Tuning a nanobody against bacterial initiation factor IF-1

The starting design is a nanobody that sits across several loops, the neighbouring strands and a short helix of its target, bacterial translation initiation factor IF-1. Every structure and outcome here is a computational prediction, untested by experiment.

Target sequence: MQKRDEIEIEGKVIDVLPNTLFRVEIEKSLDVPELVGRVILCHISGKMRMHYIRLLEGDRVRAEMSPKYDLDKGRITFRLK

Starting nanobody: QLQLVETGGGLVKPGGSLRLSCVVSGFSINNQFMAWVRQAPGKELEWVSTIYTGTGPSYYEDSVRGRFTISTDNAKNTLYLQMSSLKPEDTAVYYCARYLYDPATGRSYFDPWGQGTQVTVSS

Here is the predicted structure of the unmutated complex.
């Protein structure tokens, strides 16, 4: 599958905020290891919303970041085990 | 004193090519996120391309993918944008910039910015 020019990261939800927002601490970024340790503000993907996925503090997630949006925001695409 | 100086802009016909340069002084571009951003007349700033100079991945706005190539010469502390297959829609002032991450606030933003170089694509 071709990349959509987004940076894929994995991280841990460290804060659950109003309006389905989450703070995620980045734990892994194979392409850009400098991102590890940053905390980014994330929303959930439309597919996760459609499937009523709920995220809690401590959940591990996969998310995508775009350089277009200042590298401090992400979209959670998957809840990891 | 941090400074970014863009050069290489000019007037070019559609289908032409230009290479923009951004010479950086006051900080090293090594292990940085560096970007090209443009502003067409009467338009908002538009992100063009980003490179992470440590491991080398690069990212492009959809309309320039396959036509533009971002690169660096870290030894010369210089960022480049090779533009080809230029279109009138590419007409803009092109800026280079560095992403700065503030761990205390968790915010990332462009600092510093260059002065810009004009690219005009016209018949």
């Amino acid at each position: 599958m071709q990349k959509r020019d987004e940076i894929e990261i994995e991280g841990k939800v460290i804060d659950v905020l109003p309006n389905t927002l989450f703070r995620v601490e980045i734990e892994k970024s194979l392409d850009v290891p400098e991102l590890v340790g940053r905390v980014i503000l994330c929303h959930i993907s439309g597919k996760m919303r459609m499937h009523y996925i709920r995220l809690l503090e401590g959940d591990r997630v996969r998310a995508e970041m775009s350089p277009k949006y200042d590298l401090d925001k992400g979209r959670i695409t998957f809840r990891l085990k | 004193q941090l400074q970014l100086v863009e050069t290489g802009g000019g007037l070019v016909k559609p289908g032409g090519s230009l290479r923009l340069s951004c010479v950086v002084s006051g900080f090293s571009i090594n292990n940085q996120f560096m970007a090209w951003v443009r502003q067409a007349p009467g338009k908002e700033l538009e992100w063009v391309s980003t490179i992470y100079t440590g491991t080398g991945p690069s990212y492009y706005e959809d309309s320039v993918r396959g036509r533009f190539t971002i690169s660096t010469d870290n030894a010369k502390n210089t960022l480049y944008l090779q533009m080809s297959s230029l279109k009138p829609e590419d007409t803009a002032v092109y800026y280079c910039a560095r992403y700065l991450y503030d761990p205390a606030t968790g915010r990332s933003y462009f600092d510093p910015w260059g002065q810009g170089t004009q690219v005009t694509v016209s018949s």

Residues are numbered sequentially along each chain, without an antibody scheme. In the binder's CDR1, F33 rests against target V32, L35 and L71. In CDR2, Y52 and T55 meet the target's D31 to E34 stretch, while Y59 lies over target D5, I7 and P67. CDR3 places Y99 and S108 on the target loop running from P67 to D72, and Y101 on target R38. The framework contributes too: W47 leans on target P67 and K68, and R65 forms a salt bridge with target D5.

Each round mutates the running best, initially this design.

Round 1. Variant S108→N has far lower predicted affinity than the running best. The serine nestles against target L71 and D72, its backbone hydrogen-bonded to D72. With asparagine, the binder cannot be placed reliably, which suggests there is little spare room beside this loop.

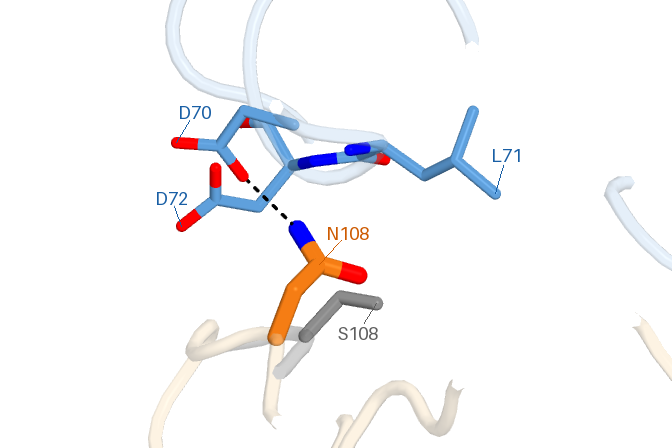
S108→N beside target D70, L71 and D72, with the old side chain gray, the new one orange and target residues blue. Throughout, dashed lines are the polar contacts of just the one model drawn; the text follows the consensus of the predictions, so the two can differ.

Round 2. For Y99→L, the predicted binding outlook is strongly negative. The tyrosine touches target L71 and hydrogen-bonds to the backbone of target P67. Leucine is hydrophobic but lacks the ring and hydroxyl, which may be why no dependable complex emerges.

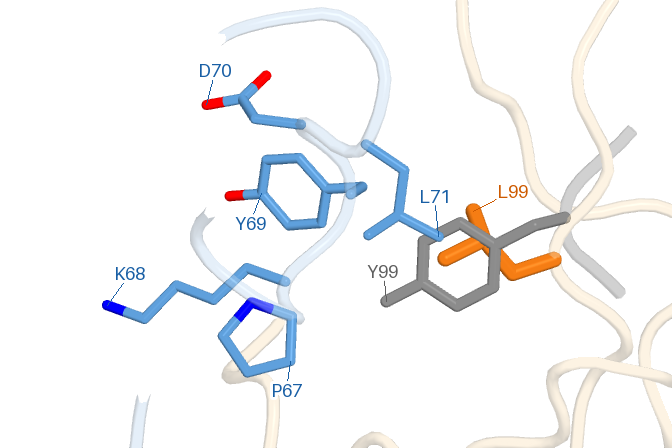
Y99→L beside the target loop from P67 to L71.

Round 3. If you make Y99→H/S108→Q, predicted binding drops sharply. Both original residues hold the target loop around L71, and without them the binder's position is uncertain. Histidine may fall short of the target P67 backbone and glutamine may crowd the loop, but their effects cannot be separated.

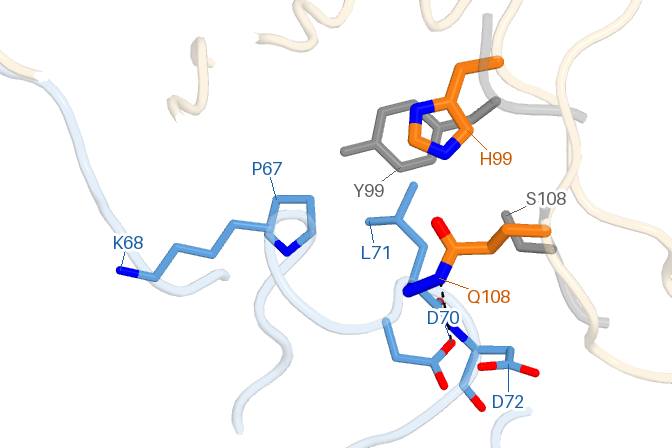
Y99→H/S108→Q with target P67, D70, L71 and D72.

Round 4. Y52→Q is predicted to make a much looser binder. The tyrosine lies against target V32 and E34 and hydrogen-bonds to E34. Glutamine can also hydrogen-bond, so the missing flat ring is a plausible cause, though there is no trustworthy structure to check.

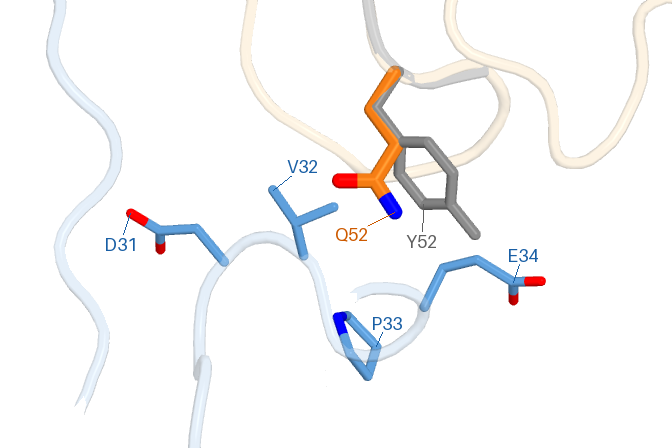
Y52→Q, laid onto the earlier design's pose, near target D31, V32, P33 and E34.

Round 5. Predicted affinity after F33→L stands above that of the running best. Leucine keeps the contacts with target V32 and L71 and gives up L35. Nearby, binder Y52 now reaches target P33 and binder P57 reaches target D31, although hydrogen bonds to target E34 and D5 disappear. The smaller side chain may let CDR2 settle more comfortably. F33→L is carried forward.

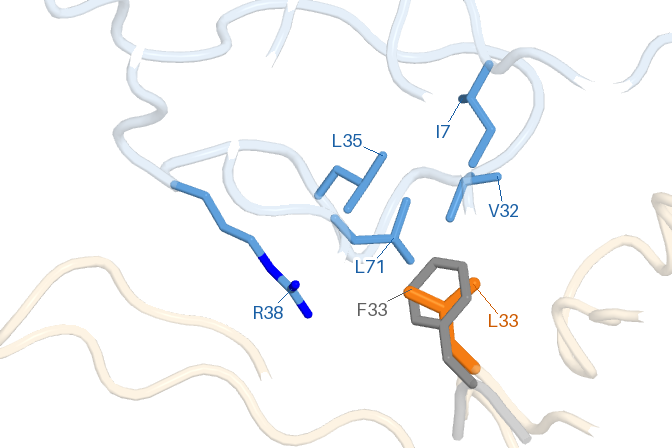
F33→L among target V32, L35 and L71.

Round 6. Variant G106→R has higher computed affinity than the running best. Glycine only grazes target V39 and D72, whereas arginine lies against V39, and the backbone of binder Y60 regains its hydrogen bond to target D5. The new positive charge sits near target R23, so the added contact apparently outweighs some repulsion. G106→R is kept.

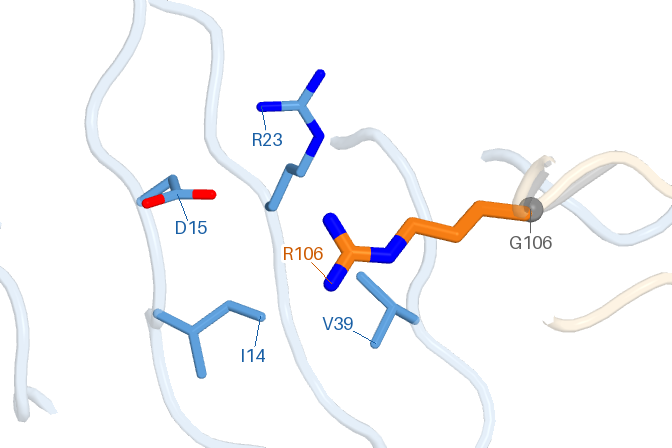
G106→R near target R23 and V39.

Round 7. The modelled binding outlook for Y101→L/R106→L is very poor. Binder Y101 lies along target R38 and hydrogen-bonds to the backbone of V39, the target residue that binder R106 also touches. Leucine side chains are shorter and cannot hydrogen-bond. No convincing arrangement is found, and either mutation could be responsible.

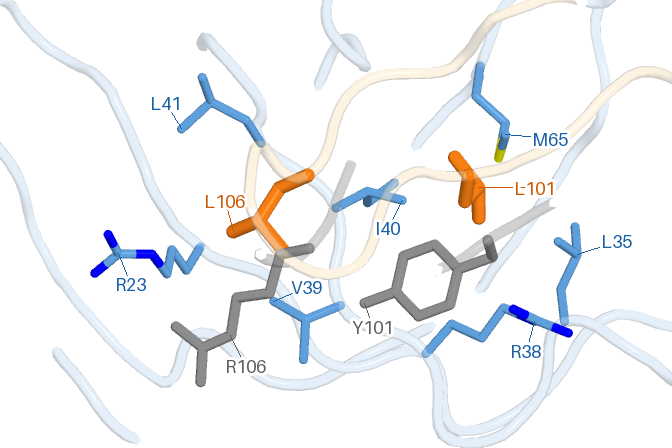
Y101→L/R106→L with target R23, R38 and V39.

Round 8. If you make L33→F, restoring the original residue, predicted binding goes down. Phenylalanine adds target E34 and L35 to leucine's contacts, but binder P57 leaves target D31 and CDR3's hydrogen bonds rearrange. This agrees with round 5 and shows that touching more residues need not mean a better fit. Leucine stays.

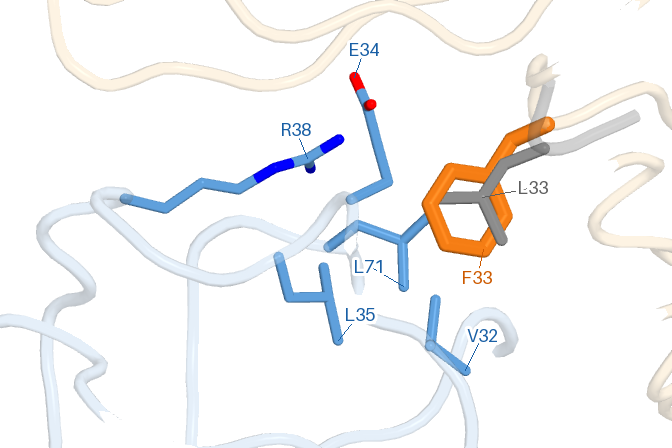
L33→F among target V32, E34, L35 and L71.

Round 9. P57→A/R106→E is expected to make a tighter binder. Glutamate still rests on target V39 and turns the repulsion with target R23 into a salt bridge. Alanine keeps proline's contact with target D31, while binder T55 and Y59 gain target P33 and V32, respectively. Binder R107 loses a salt bridge to target D72. The charge reversal is a tempting explanation, but this round cannot assign credit. Both mutations join the running best.

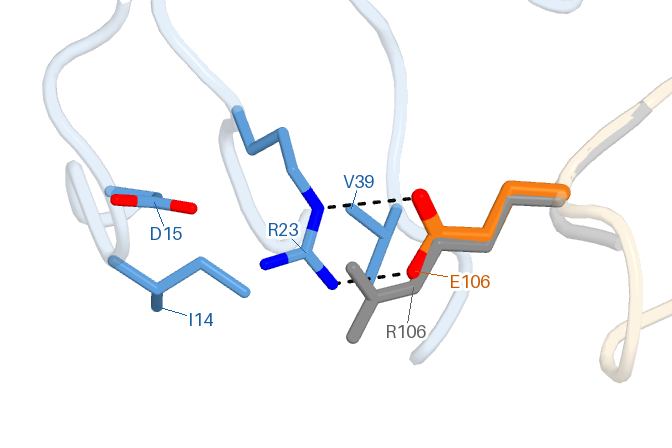
R106→E near target R23 and V39.

Round 10. Computed affinity after S108→K falls far below that of the running best. The serine now fits against target D70, L71 and D72, hydrogen-bonding to D72 and to the backbone of D70. Lysine might seem suited to these aspartates, yet it leaves the binding mode unresolved. Size probably matters more than charge here.

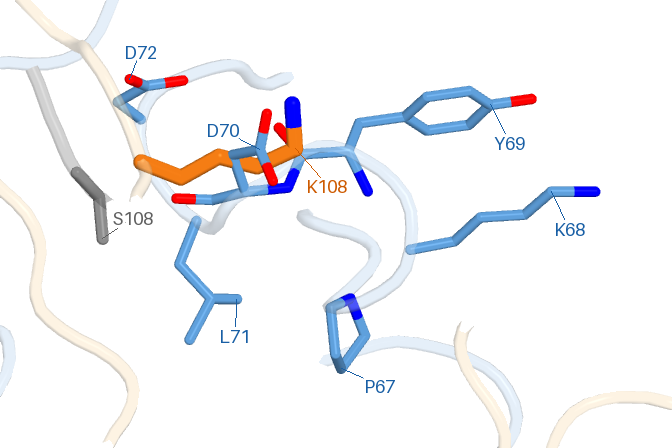
S108→K, laid onto the earlier design's pose, beside target D70, L71 and D72.

Round 11. Variant Y99→K/Y101→E has much lower modelled affinity than the running best. The new charges look complementary to target D70 and R38, which the tyrosines touch. However, both rings go, along with the hydroxyls that bond to the target backbone, and no credible complex results. Charge seems a poor substitute for at least one of these tyrosines.

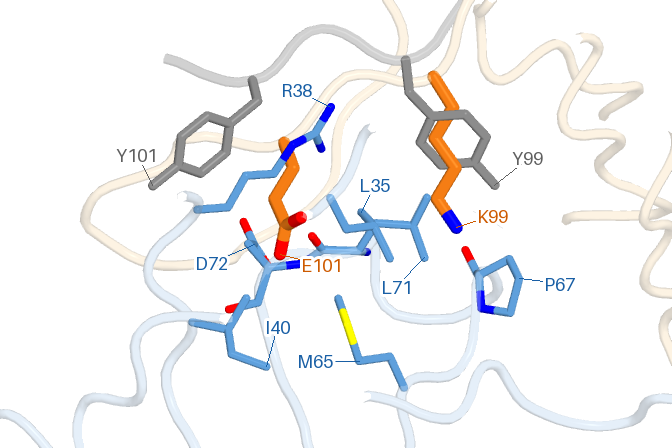
Y99→K/Y101→E, laid onto the earlier design's pose, with target R38, P67, L71 and D72.

Round 12. For T55→A/R107→M, the computed binding outlook is strongly negative. Threonine hydrogen-bonds to the backbone of target D31 and touches target P33, whereas alanine merely brushes D31. Binder position 107 hardly meets target D72 before or after. Binder T50 also loses target P67, and binder S108 shifts its hold on the loop. The lost threonine hydrogen bond is a reasonable suspect, but it is not tested alone.

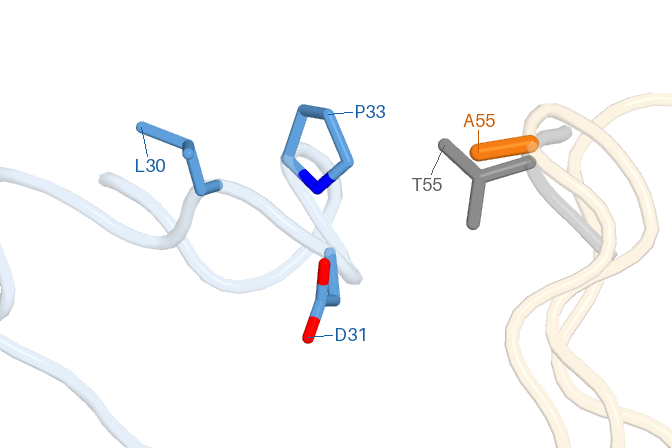
T55→A near target L30, D31 and P33.

Round 13. If you make L33→M/Y52→N, binding is predicted to fall steeply. Binder L33 and Y52 both cover target V32, with the tyrosine extending over target P33 and E34. The variant has no reliable placement. Loss of the ring would be consistent with round 4, though methionine may contribute.

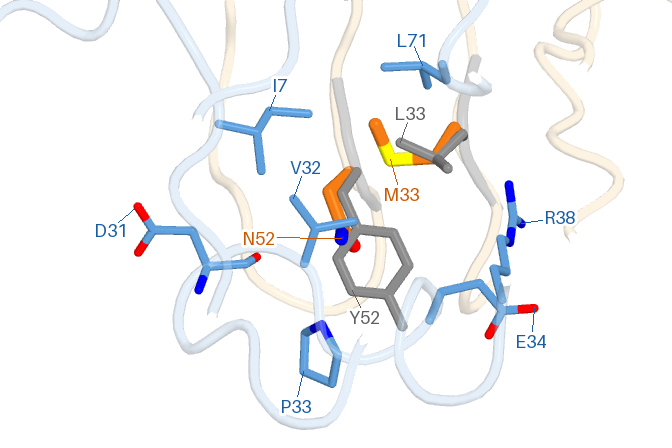
L33→M/Y52→N, laid onto the earlier design's pose, with target V32, P33, E34 and L71.

Round 14. Y59→H is predicted to make the binder far looser than the running best. Tyrosine spans target D5, E6, I7, V32 and P67, and histidine loses E6 and V32. Its smaller, more polar ring probably covers this partly hydrophobic surface less well.

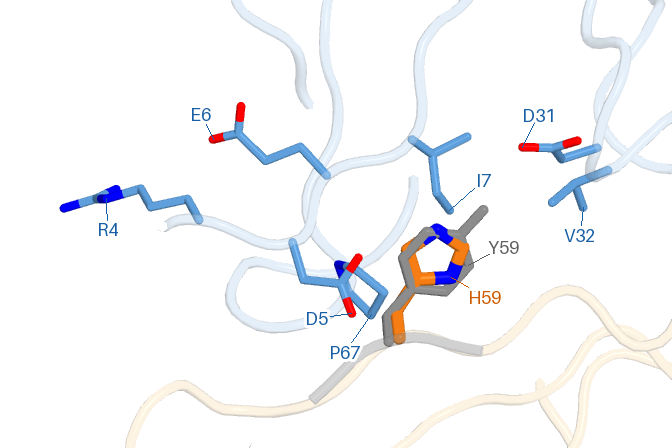
Y59→H over target D5, E6, I7, V32 and P67.

Round 15. Predicted affinity after E106→Q stands about level with that of the running best. Glutamine stays on target V39 and replaces the salt bridge to target R23 with a hydrogen bond. A negative charge therefore seems unnecessary, a caution against crediting round 9 to the salt bridge. The running best keeps glutamate.

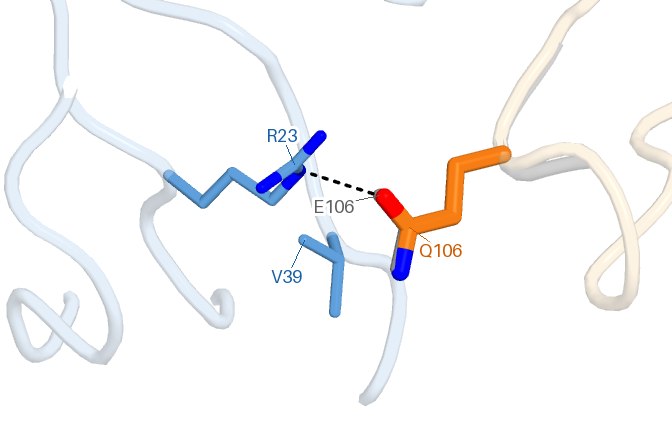
E106→Q with target R23 and V39.

Round 16. Variant Y59→M has lower predicted affinity than the running best. Like histidine, methionine retains target D5, I7 and P67 but loses E6 and V32. Binder D62 also comes near the like-charged target D5. Methionine's hydrophobicity may soften the loss compared with round 14, though the contacts at this position do not explain the difference.

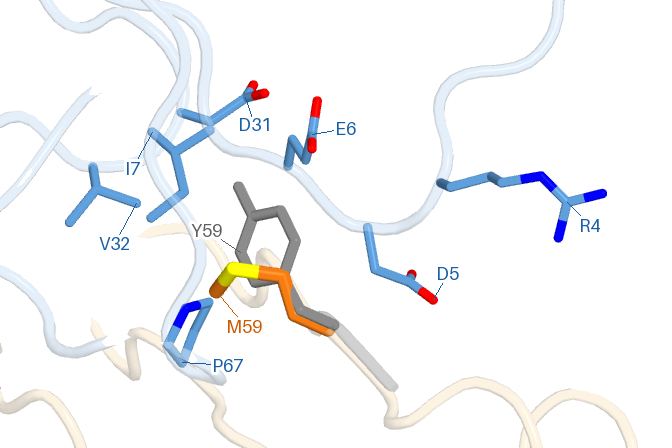
Y59→M over target D5, E6, I7, V32 and P67.

Round 17. The expected binding outlook for A57→V is roughly neutral. Valine touches target D31 just as alanine does. Binder T55 loses target P33 and binder Y59 loses target V32 at no evident cost, so those particular contacts may matter little. Alanine stays.

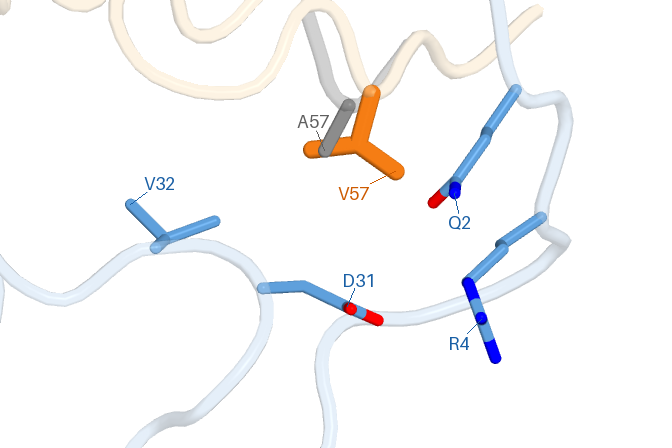
A57→V near target D31 and V32.

Round 18. If you make Y99→R/S108→R, computed binding drops a long way. Arginines could in principle pair with target D70 and D72, but they replace a ring and a small side chain that both hydrogen-bond to the loop's backbone. The complex cannot be modelled with confidence, again suggesting that shape outweighs charge here.

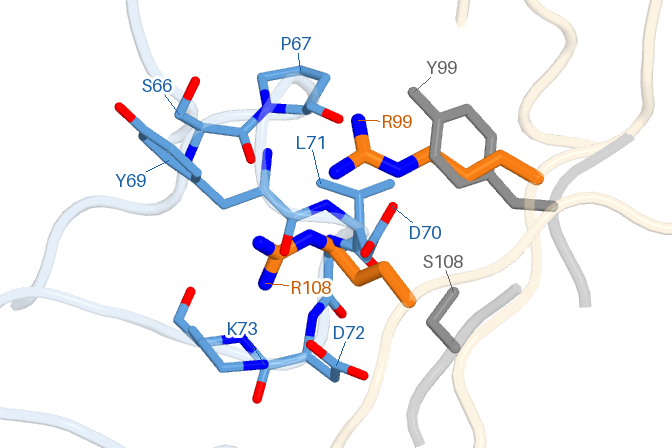
Y99→R/S108→R, laid onto the earlier design's pose, beside target P67, D70, L71 and D72.

The overall best is the design from round 9, which differs from the start by F33→L/P57→A/G106→E. It is predicted to bind far better than the starting nanobody, and its interface is modelled with confidence.

Final nanobody: QLQLVETGGGLVKPGGSLRLSCVVSGFSINNQLMAWVRQAPGKELEWVSTIYTGTGASYYEDSVRGRFTISTDNAKNTLYLQMSSLKPEDTAVYYCARYLYDPATERSYFDPWGQGTQVTVSS

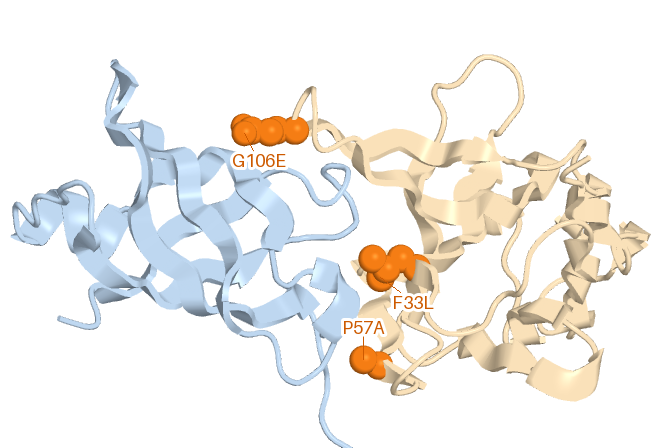
The whole final complex, with the target pale blue, the binder pale orange and the side chains from F33→L/P57→A/G106→E as orange spheres.

Against this target, the predictions favor a binder that lays tyrosines over the surface and hydrogen-bonds to exposed backbone. Binder Y52 covers target V32 to E34, binder Y59 covers the patch around target I7 and P67, and binder Y99 reaches the target P67 backbone. Binder S108 fits against target D70 to D72 and appears to need to stay small. Binder Y101 and T55, which bond to the backbone of target V39 and D31 respectively, also look worth keeping, although each is only changed alongside another mutation.

At binder position 33, the predictions prefer leucine to phenylalanine against target V32 and L71. At binder position 106, they favor a side chain long enough to reach target V39, with glutamate and glutamine about equally suitable beside target R23. Binder position 57 accepts alanine or valine. The changes to avoid are replacing the interface tyrosines, enlarging binder S108, and giving up a close fit merely to add an opposite charge.